Mutating a nanobody against a UspA domain-containing protein

Target, the UspA domain-containing protein from Owenia fusiformis: MATQSNGRIVVIPVDSSDHAARAFNWYIDNIHSSQHRIHIIHVGEPIMPSTGSSLKSFNTEIWEAMLQEESRKAEELISRYTEKIKVLNIEAETYHEFSNNAGHAIVKYSEKHDASMIVMGSRGLGAIRRTFLGSVSDYVLHHANLPVLVIPKKNNAKAT

Starting nanobody: QVQLVETGGGLVQAGGSLRLSCAASGSTSRVLMYGWFRQAPGKEREFVATIFRSDGSTYYADSVKGRFTISRDNGKNMVYLQMHSLKPEDTAIYYCAAVTNASVTNAKISIYWGQGTQVTVSS

The predicted pose of the binder on its target:
């Protein structure tokens, strides 16, 4: 019988940003243990025609090419995390989805798999009335019904 | 490998309604999204609507927003396009499409198309 893990599922959404890498590394360094199983998920938001006038020549050939390019980028990204997982000797799964709202897909994925927590990066913020979060992490924090850990970018001191 | 078969096309009067169906078979567990496209005589095939596996979210071309609804039946591998308030300019061959990946852990995709079903809207 395949062992049904008694581990808690941790969902780590990733993209190609340093924010995602920082969050993954922070989780590994500070939280991860044999009690956890990692689900690395990438949600692509493929370009879809939004206006008829500006995309009157948007045909299936162009659509297919755009999807293949998004796929190529996703393959590169997932390969990087697969390599990291191998080096770390960690049991993890990588998962790829499409959605027009990545935050919504992350929340739905986490609910479907009964995740214990979501670990994600934030975007750097300007000092003024901007949120401390990018749009995806902001959505997840407002809509998830489970613990969410957001790893901010460290501020670099500007000595000169 | 995914096979797609569209049904439900036909002749309908302007202002009428029609529901297209797309039956998917084969490796359907790997489908990331389904879509409907259409091709009017003498025109390029154009996007109509899509539905994503991940969260069931949908996206529509501006020309059909508010009139068409894409949906799927999770248990039957069926995708639907419910069309209301049809116009003569909706006359086209409608194609079902599926985007799949090779496995859950592989982001490489393949795109599959059905044979199409004719919709004709008379004035």
């Amino acid at each position: 019988m395949a062992t049904q893990s008694n581990g808690r599922i941790v969902v780590i959404p990733v993209d190609s940003s340093d924010h995602a890498a920082r969050a993954f590394n922070w989780y590994i360094d500070n939280i991860h243990s044999s009690q956890h199983r990692i689900h690395i998920i990438h949600v692509g938001e493929p370009i879809m025609p939004s206006t008829g006038s500006s995309l009157k020549s948007f045909n299936t050939e162009i659509w297919e090419a755009m999807l293949q390019e998004e796929s190529r980028k996703a393959e590169e990204l997932i390969s990087r995390y697969t390599e990291k997982i191998k080096v770390l000797n960690i049991e993890a799964e990588t998962y790829h989805e499409f959605s027009n709202n990545a935050g919504h897909a992350i929340v739905k994925y986490s609910e479907k798999h009964d995740a214990s927590m979501i670990v994600m990066g934030s975007r750097g913020l300007g000092a003024i009335r901007r949120t401390f979060l990018g749009s995806v992490s902001d959505y997840v924090l407002h809509h998830a019904n489970l613990p969410v850990l957001v790893i901010p970018k460290k501020n670099n001191a500007k000595a000169t | 490998q995914v096979q797609l078969v569209e049904t439900g096309g036909g002749l309908v009067q302007a202002g009428g309604s029609l529901r297209l169906s797309c039956a998917a078979s084969g490796s359907t567990s790997r489908v990331l999204m389904y879509g409907w496209f259409r091709q009017a005589p003498g025109k390029e095939r154009e996007f109509v609507a899509t539905i994503f596996r991940s969260d069931g979210s949908t996206y529509y071309a501006d020309s059909v927003k508010g009139r068409f609804t894409i949906s799927r039946d999770n248990g039957k591998n069926m995708v639907y396009l419910q069309m209301h308030s049809l116009k003569p300019e909706d006359t086209a061959i409608y194609y079902c499409a599926a985007v799949t990946n090779a496995s859950v852990t592989n982001a490489k995709i393949s795109i599959y198309w059905g044979q199409g079903t004719q919709v004709t809207v008379s004035s």

Residues are numbered sequentially along each chain, not by an antibody scheme. All structures and effects on binding described here were computed rather than measured.

The site on the target combined a helix running from Thr60 to Ile78, a strand from Thr94 to Ser99, a loop from Pro46 to Pro49, and the helical residues His104, Ala105 and Lys108. The nanobody's CDR2 lay against the loop and strand, CDR1 touched the strand, and CDR3 reached both the strand and the long helix. Its framework residues Phe37, Arg45 and Trp113 also rested on that helix. Each variant was made from the best design so far, the incumbent, and compared with it. The starting nanobody was the first incumbent.

The variant p.Met33Tyr + p.Asn106Tyr was predicted to bind more weakly. Met33 in CDR1 had rested on target Trp63 and Phe98. Tyrosine gave up Phe98, reached target Met48 and Pro49, and hydrogen-bonded to Trp63 and the Ile47 backbone, while the binder's Phe52 also lost Phe98. Position 106 in CDR3 only grazed target Glu75 with either side chain. The rigid ring at 33 may have disturbed its neighbours, though neither mutation was tested alone.

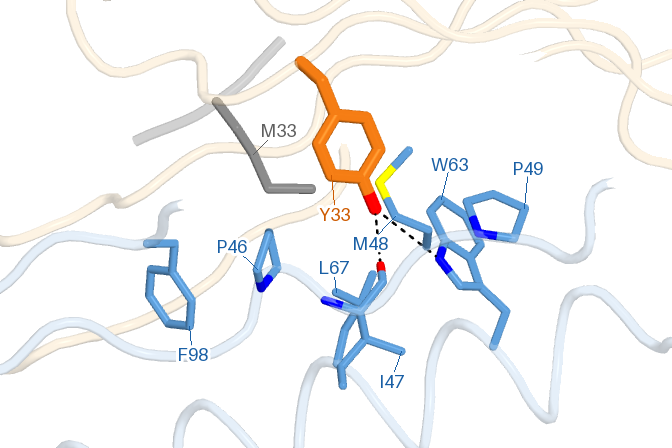
The p.Met33Tyr mutation near target Ile47, Met48, Trp63 and Phe98, with the old side chain gray, the new one orange and target residues blue. These views use one predicted model apiece and draw its polar contacts as dashes; the text follows the consensus of the predictions, so the two can differ.

With p.Leu32Pro, predicted affinity fell sharply. This CDR1 leucine had covered His96 and Phe98 on the target strand, and proline kept only Phe98, which the binder's Met33 now lost. Proline has less reach and restricts the backbone, so it probably both uncovered the strand and reshaped the loop.

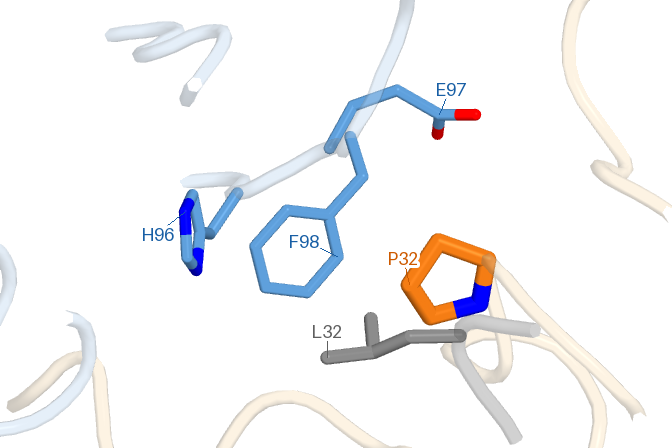
The p.Leu32Pro mutation beside target His96, Glu97 and Phe98.

Predicted binding was far weaker for p.Arg53Lys + p.Ser57Pro. In CDR2, Arg53 had formed a salt bridge with target Glu97 and a hydrogen bond with Tyr95, and Ser57 had hydrogen-bonded to target Asn100. The variant could not be placed reliably on the target, so its contacts were unknown. Lysine preserves the charge, which made backbone strain from proline a plausible but unproven cause.

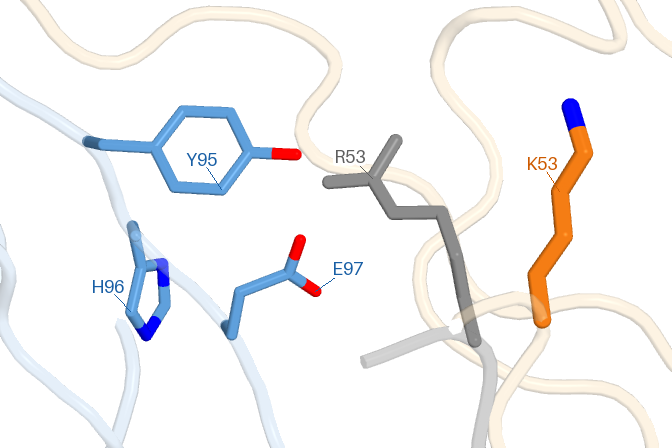
The p.Arg53Lys mutation near target Tyr95, His96 and Glu97, with the variant laid onto the earlier design's pose.

The CDR3 pair p.Val104Phe + p.Ile111Thr was predicted to diminish binding. Val104 had sat against target Tyr95, whereas phenylalanine merely brushed His96. Threonine at 111 exchanged isoleucine's packing on target Trp63 and Glu64 for a hydrogen bond to Glu64, and the whole pose shifted. A small polar residue may be a poor substitute for hydrocarbon against a tryptophan.

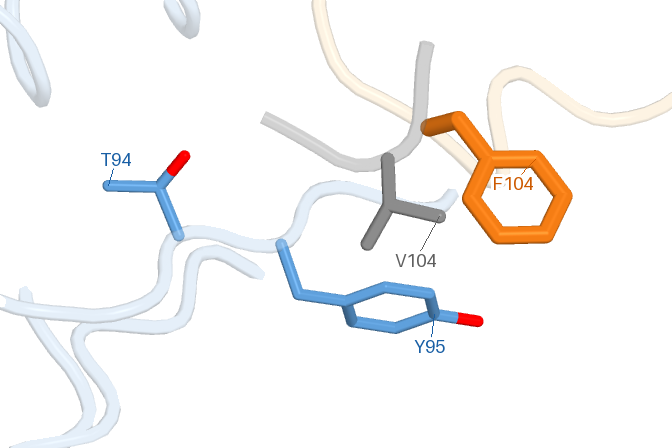
The p.Val104Phe mutation beside target Thr94 and Tyr95.

The mutation p.Met33Gln left predicted affinity about the same, and the incumbent stayed. Glutamine traded the CDR1 methionine's packing on target Trp63 and Phe98 for a hydrogen bond to the Ile47 backbone. The two side chains are similarly long and flexible, so shape may have mattered more here than polarity.

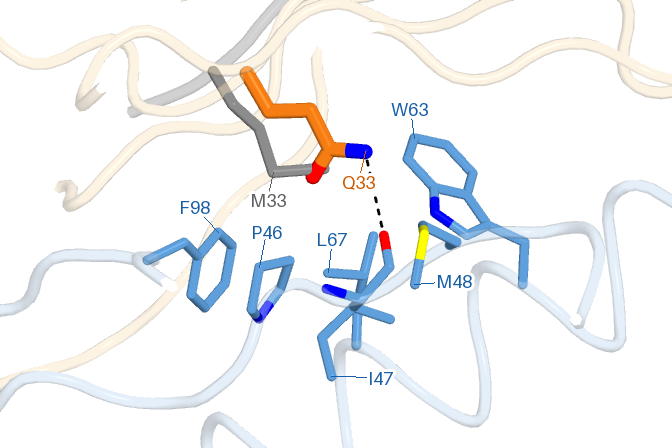
The p.Met33Gln mutation among target Ile47, Trp63 and Phe98.

By the model, p.Phe52Met + p.Ser54Gly was much less likely to bind. Methionine at 52 still met target Pro46 and Phe98 but, unlike the ring, missed Ser99 and Asn100. Ser54 had leaned on target Glu97 and hydrogen-bonded to the Phe98 backbone, while glycine hardly reached Glu97. Both mutations plausibly loosened CDR2's hold on the strand, and their shares could not be separated.

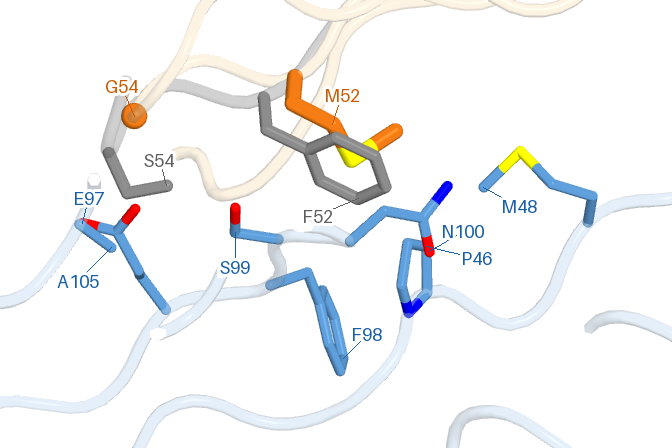
The p.Phe52Met + p.Ser54Gly mutations near target Pro46, Glu97, Phe98, Ser99 and Asn100.

Predicted affinity fell with p.Ser54Gly + p.Ile109Val. Glycine in CDR2 made no lasting contact. Ile109 in CDR3 had lain along target Leu67, Gln68 and Ser71, with a backbone hydrogen bond to Ser71, but the shorter valine lay against Phe98 instead. The salt bridge from binder Arg53 to target Glu97 also disappeared. Trimming these side chains seemed to unsettle the fit on both helix and strand.

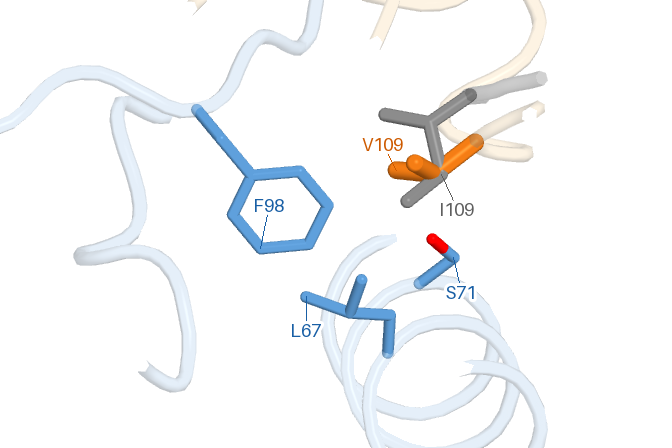
The p.Ile109Val mutation with target Leu67, Ser71 and Phe98, the old binder laid onto the new pose.

The variant p.Thr50Asn + p.Asp55Ile + p.Tyr59Met + p.Ile111Leu was predicted to bind far more weakly. In CDR2, asparagine lost Thr50's contact with target Met48. Isoleucine touched target His104 but could not reproduce Asp55's hydrogen bonds to Ser99 and His104. Methionine met target Pro46 and Met48 without Tyr59's hydrogen bonds to the loop backbone. In CDR3, leucine kept the contacts with target Trp63 and Glu64. The binder's Ser54 also came off the strand, so lost polar contacts in CDR2 were a reasonable suspect, though no single mutation could be blamed.

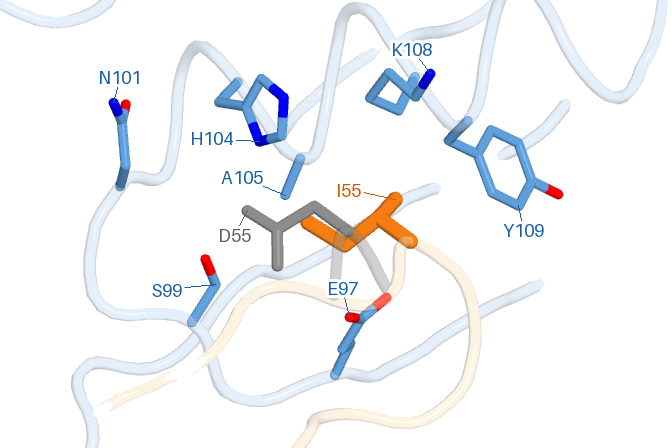
The p.Asp55Ile mutation near target Ser99, His104, Ala105 and Lys108.

For p.Val104Met, predicted binding was essentially unchanged. The CDR3 valine's contact with target Tyr95 gave way to a faint touch on Thr94. That contact therefore seemed dispensable, which cast more suspicion on p.Ile111Thr in the earlier pair, although phenylalanine might have carried its own cost. The starting nanobody remained the incumbent.

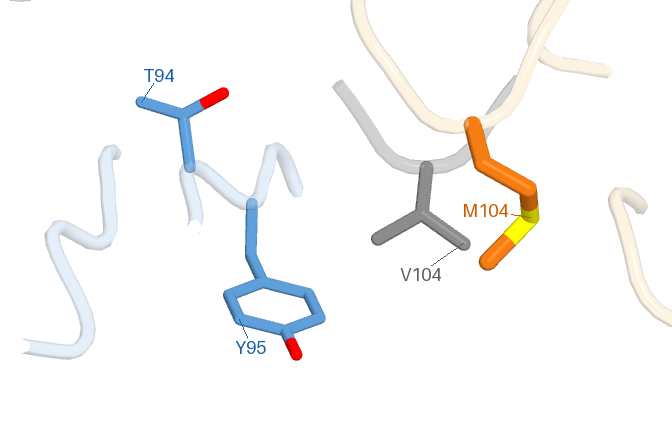
The p.Val104Met mutation beside target Thr94 and Tyr95.

The mutation p.Phe52Tyr was predicted to boost binding, and it became the incumbent. The CDR2 ring stayed on target Pro46 and Phe98, though no longer on Ser99 and Asn100, and its new hydroxyl hydrogen-bonded to the backbone of target Ile47. The gain could be assigned to this mutation alone. Tyrosine probably suited the spot because it kept the aromatic packing while satisfying a backbone polar group at its edge.

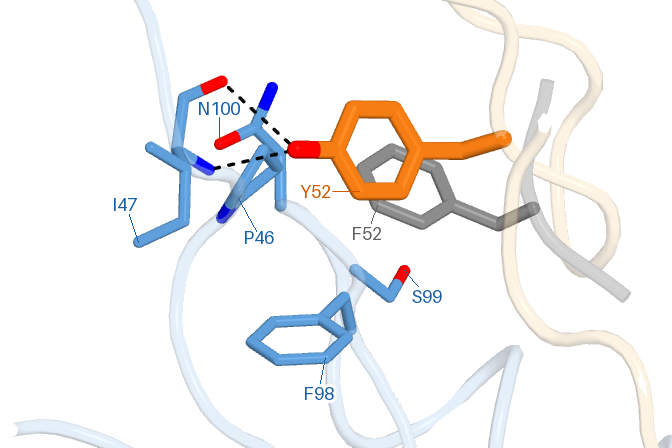
The p.Phe52Tyr mutation among target Pro46, Ile47 and Phe98.

On this new background, p.Met33Ile was predicted to bind more weakly. The CDR1 methionine had rested on target Trp63, whereas isoleucine met Phe98 instead, and the binder's Leu32 lost target Glu97. Since glutamine had also left Trp63 without penalty, that loss alone was an unlikely explanation. Across the variants, position 33 seemed to prefer a flexible chain to a ring or a branch near the backbone.

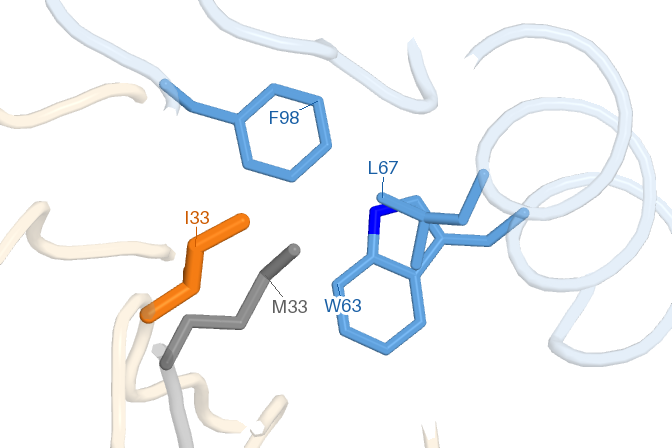
The p.Met33Ile mutation near target Trp63, Leu67 and Phe98.

With p.Ser103Arg, predicted affinity fell. The CDR3 serine had scarcely touched target Thr94, and arginine gained a salt bridge to Glu93. However, binder Val104 lost its backbone hydrogen bond with target Thr94, and binder Asn101 left Tyr95. An exposed salt bridge often earns little because water competes for the charges, and this one may not have repaid the disturbance to the loop.

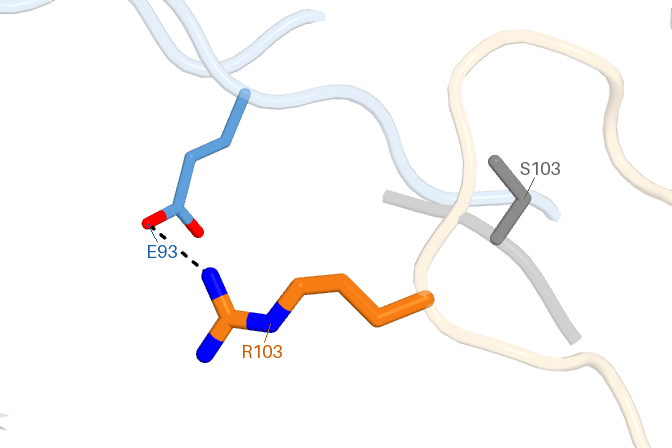
The p.Ser103Arg mutation with target Glu93.

The mutation p.Arg53Thr made no clear difference to predicted binding and was not kept. Threonine made no persistent contact, giving up the CDR2 arginine's links to target Tyr95 and Glu97. The arginine had also been close to the like-charged target Lys112, so attraction and repulsion may have roughly cancelled.

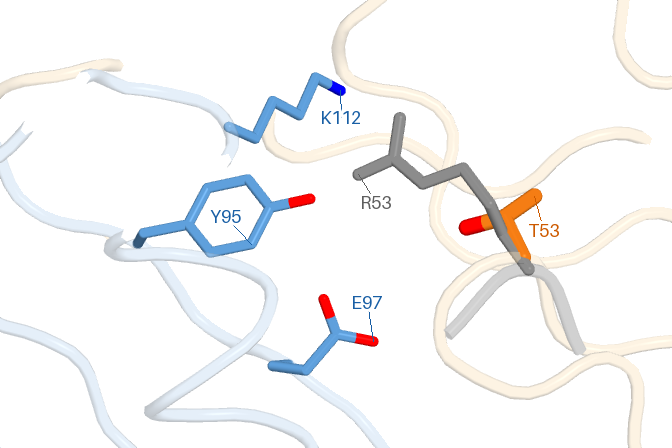
The p.Arg53Thr mutation near target Tyr95, Glu97 and Lys112.

The variant p.Tyr52Val + p.Lys108Arg was less likely to bind, by the model. Valine in CDR2 kept target Pro46 but lost Phe98 and the hydrogen bond to Ile47. In CDR3, arginine turned the lysine's packing on target Glu75 into a salt bridge. The binder's framework residues Arg45 and Phe47 also lost backbone hydrogen bonds to target Thr60 and Phe58. The result fitted a preference for a ring at 52, although that mutation was not isolated.

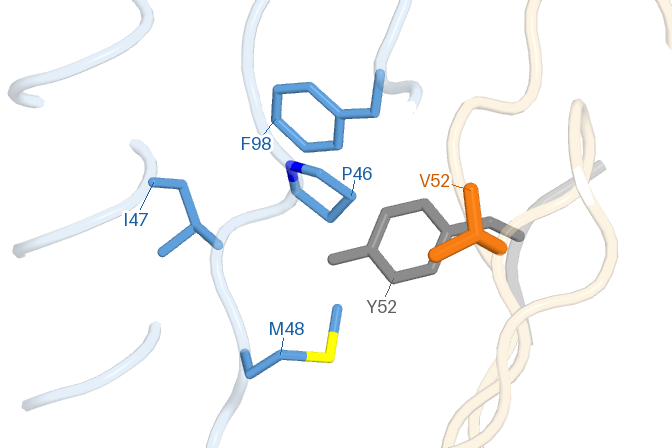
The p.Tyr52Val mutation near target Pro46, Ile47 and Phe98.

Predicted binding was stronger for p.Ser57Ala + p.Tyr59Val + p.Thr105Gly + p.Asn106Ser, and all four mutations joined Tyr52 in the incumbent. In CDR2, Ser57 had no stable partner by this stage, whereas alanine nestled against target Asn100. Valine sat on target Met48 and Pro49, replacing tyrosine's contacts with Pro46, Met48 and Asn100. In CDR3, Thr105 had only skimmed the target. Glycine there took over the backbone hydrogen bond to target Thr94 from position 106, where serine now bonded to target Glu75. Smaller residues may have let both loops settle more comfortably, but the credit belonged to the set.

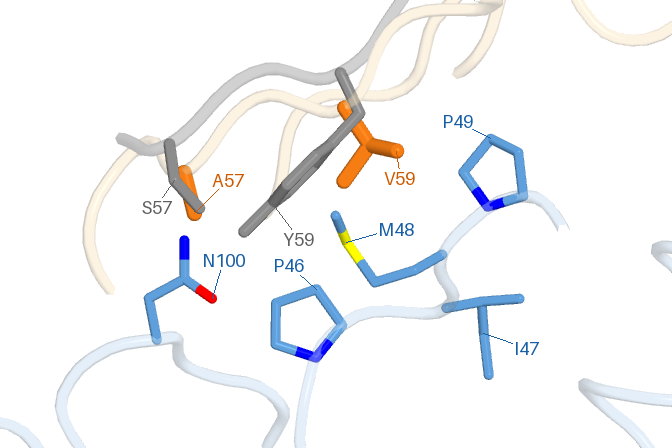
The p.Tyr59Val + p.Ser57Ala mutations near target Pro46, Met48, Pro49 and Asn100.

Predicted affinity rose with the CDR3 pair p.Asn101Pro + p.Lys108Leu, and both were carried forward. Asn101 had just brushed target His96, and proline had no regular partner. Leucine lay against target Glu75 as lysine had, without the backbone hydrogen bond. Binder Ala57 and Ala107 also lost contacts with target Asn100 and Ser71, respectively, so the contacts did not explain the gain. Proline might have stiffened the loop in a useful shape.

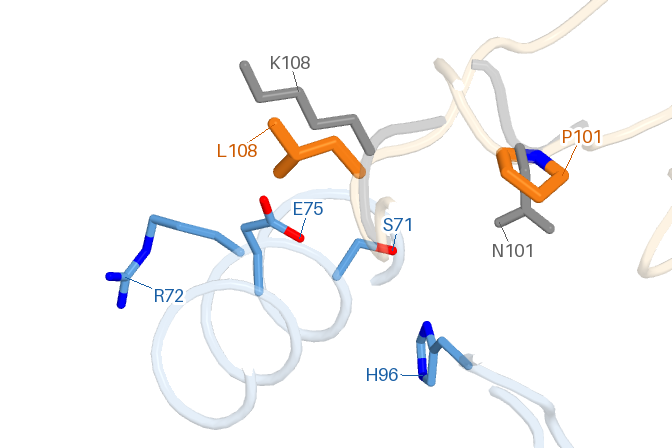
The p.Lys108Leu + p.Asn101Pro mutations near target Ser71, Glu75 and His96.

Tested alone, p.Arg53Lys was predicted to bind about as well as the incumbent, which stayed. Lysine kept none of the CDR2 arginine's contacts with target Tyr95 and Glu97, while binder Ser54 picked up a hydrogen bond to Glu97. This pointed toward p.Ser57Pro as the trouble in the earlier pair, albeit on a different background.

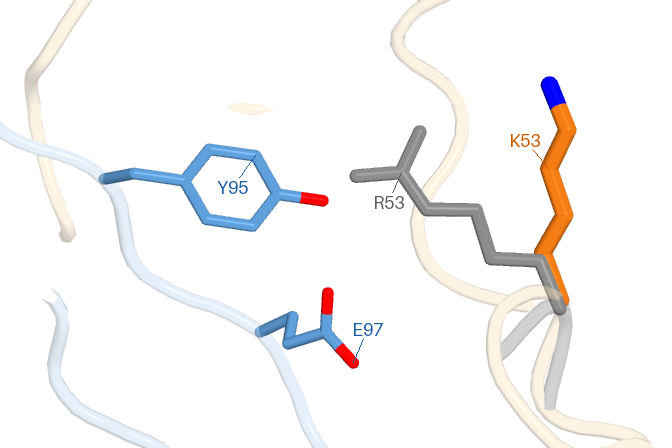
The p.Arg53Lys mutation beside target Tyr95 and Glu97.

On the same incumbent, p.Arg53Thr left predicted affinity level and was not adopted. The links to target Tyr95 and Glu97 vanished again, while binder Ser54 hydrogen-bonded to the backbone of target Phe98. The salt bridge from position 53 evidently added little on balance.

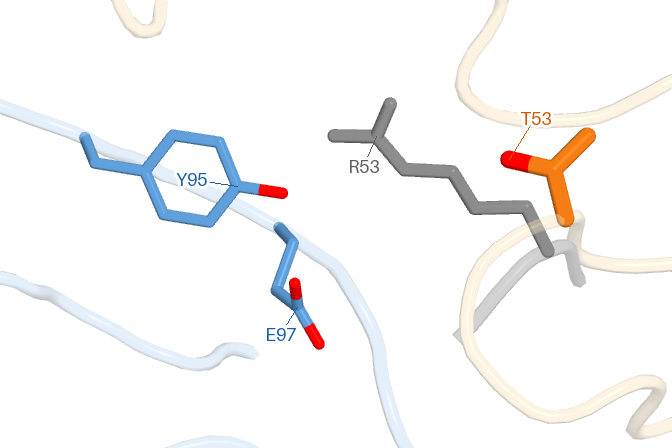
The p.Arg53Thr mutation beside target Tyr95 and Glu97.

The best design overall was p.Phe52Tyr + p.Ser57Ala + p.Tyr59Val + p.Asn101Pro + p.Thr105Gly + p.Asn106Ser + p.Lys108Leu. It was predicted to bind far more tightly than the starting nanobody, and its interface was modelled with confidence.

Its sequence: QVQLVETGGGLVQAGGSLRLSCAASGSTSRVLMYGWFRQAPGKEREFVATIYRSDGATVYADSVKGRFTISRDNGKNMVYLQMHSLKPEDTAIYYCAAVTPASVGSALISIYWGQGTQVTVSS

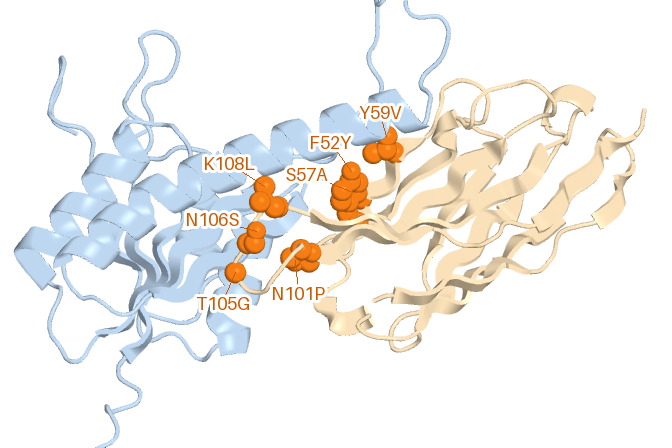
The whole final complex, with the target pale blue, the binder pale orange and side chains that differ from the start as orange spheres.

Against this target, the predictions favored nonpolar cover on the long helix and around Phe98, edged with hydrogen bonds to the target backbone. The clearest preferences on the binder were tyrosine at 52, spanning target Pro46 and Phe98 and bonding to Ile47, and leucine rather than proline at 32. Position 33 suited a flexible, unbranched chain. Evidence from combined mutations supported keeping polar Ser54 and Asp55 near target Glu97 to Asn100, and bulky aliphatic Ile109 and Ile111 on the helix, where framework Phe37 and Phe47 also covered target Trp63. Small residues at binder positions 57, 59, 105 and 106 were favored as a group, as was Pro101 with Leu108, while positions 53 and 104 tolerated change.

The predictions argued against proline at binder position 32 and probably 57, against removing the ring at 52, and against trimming side chains that rested on the helix. They also gave no reason to chase salt bridges, since variants that added one fared worse and removing one cost nothing evident.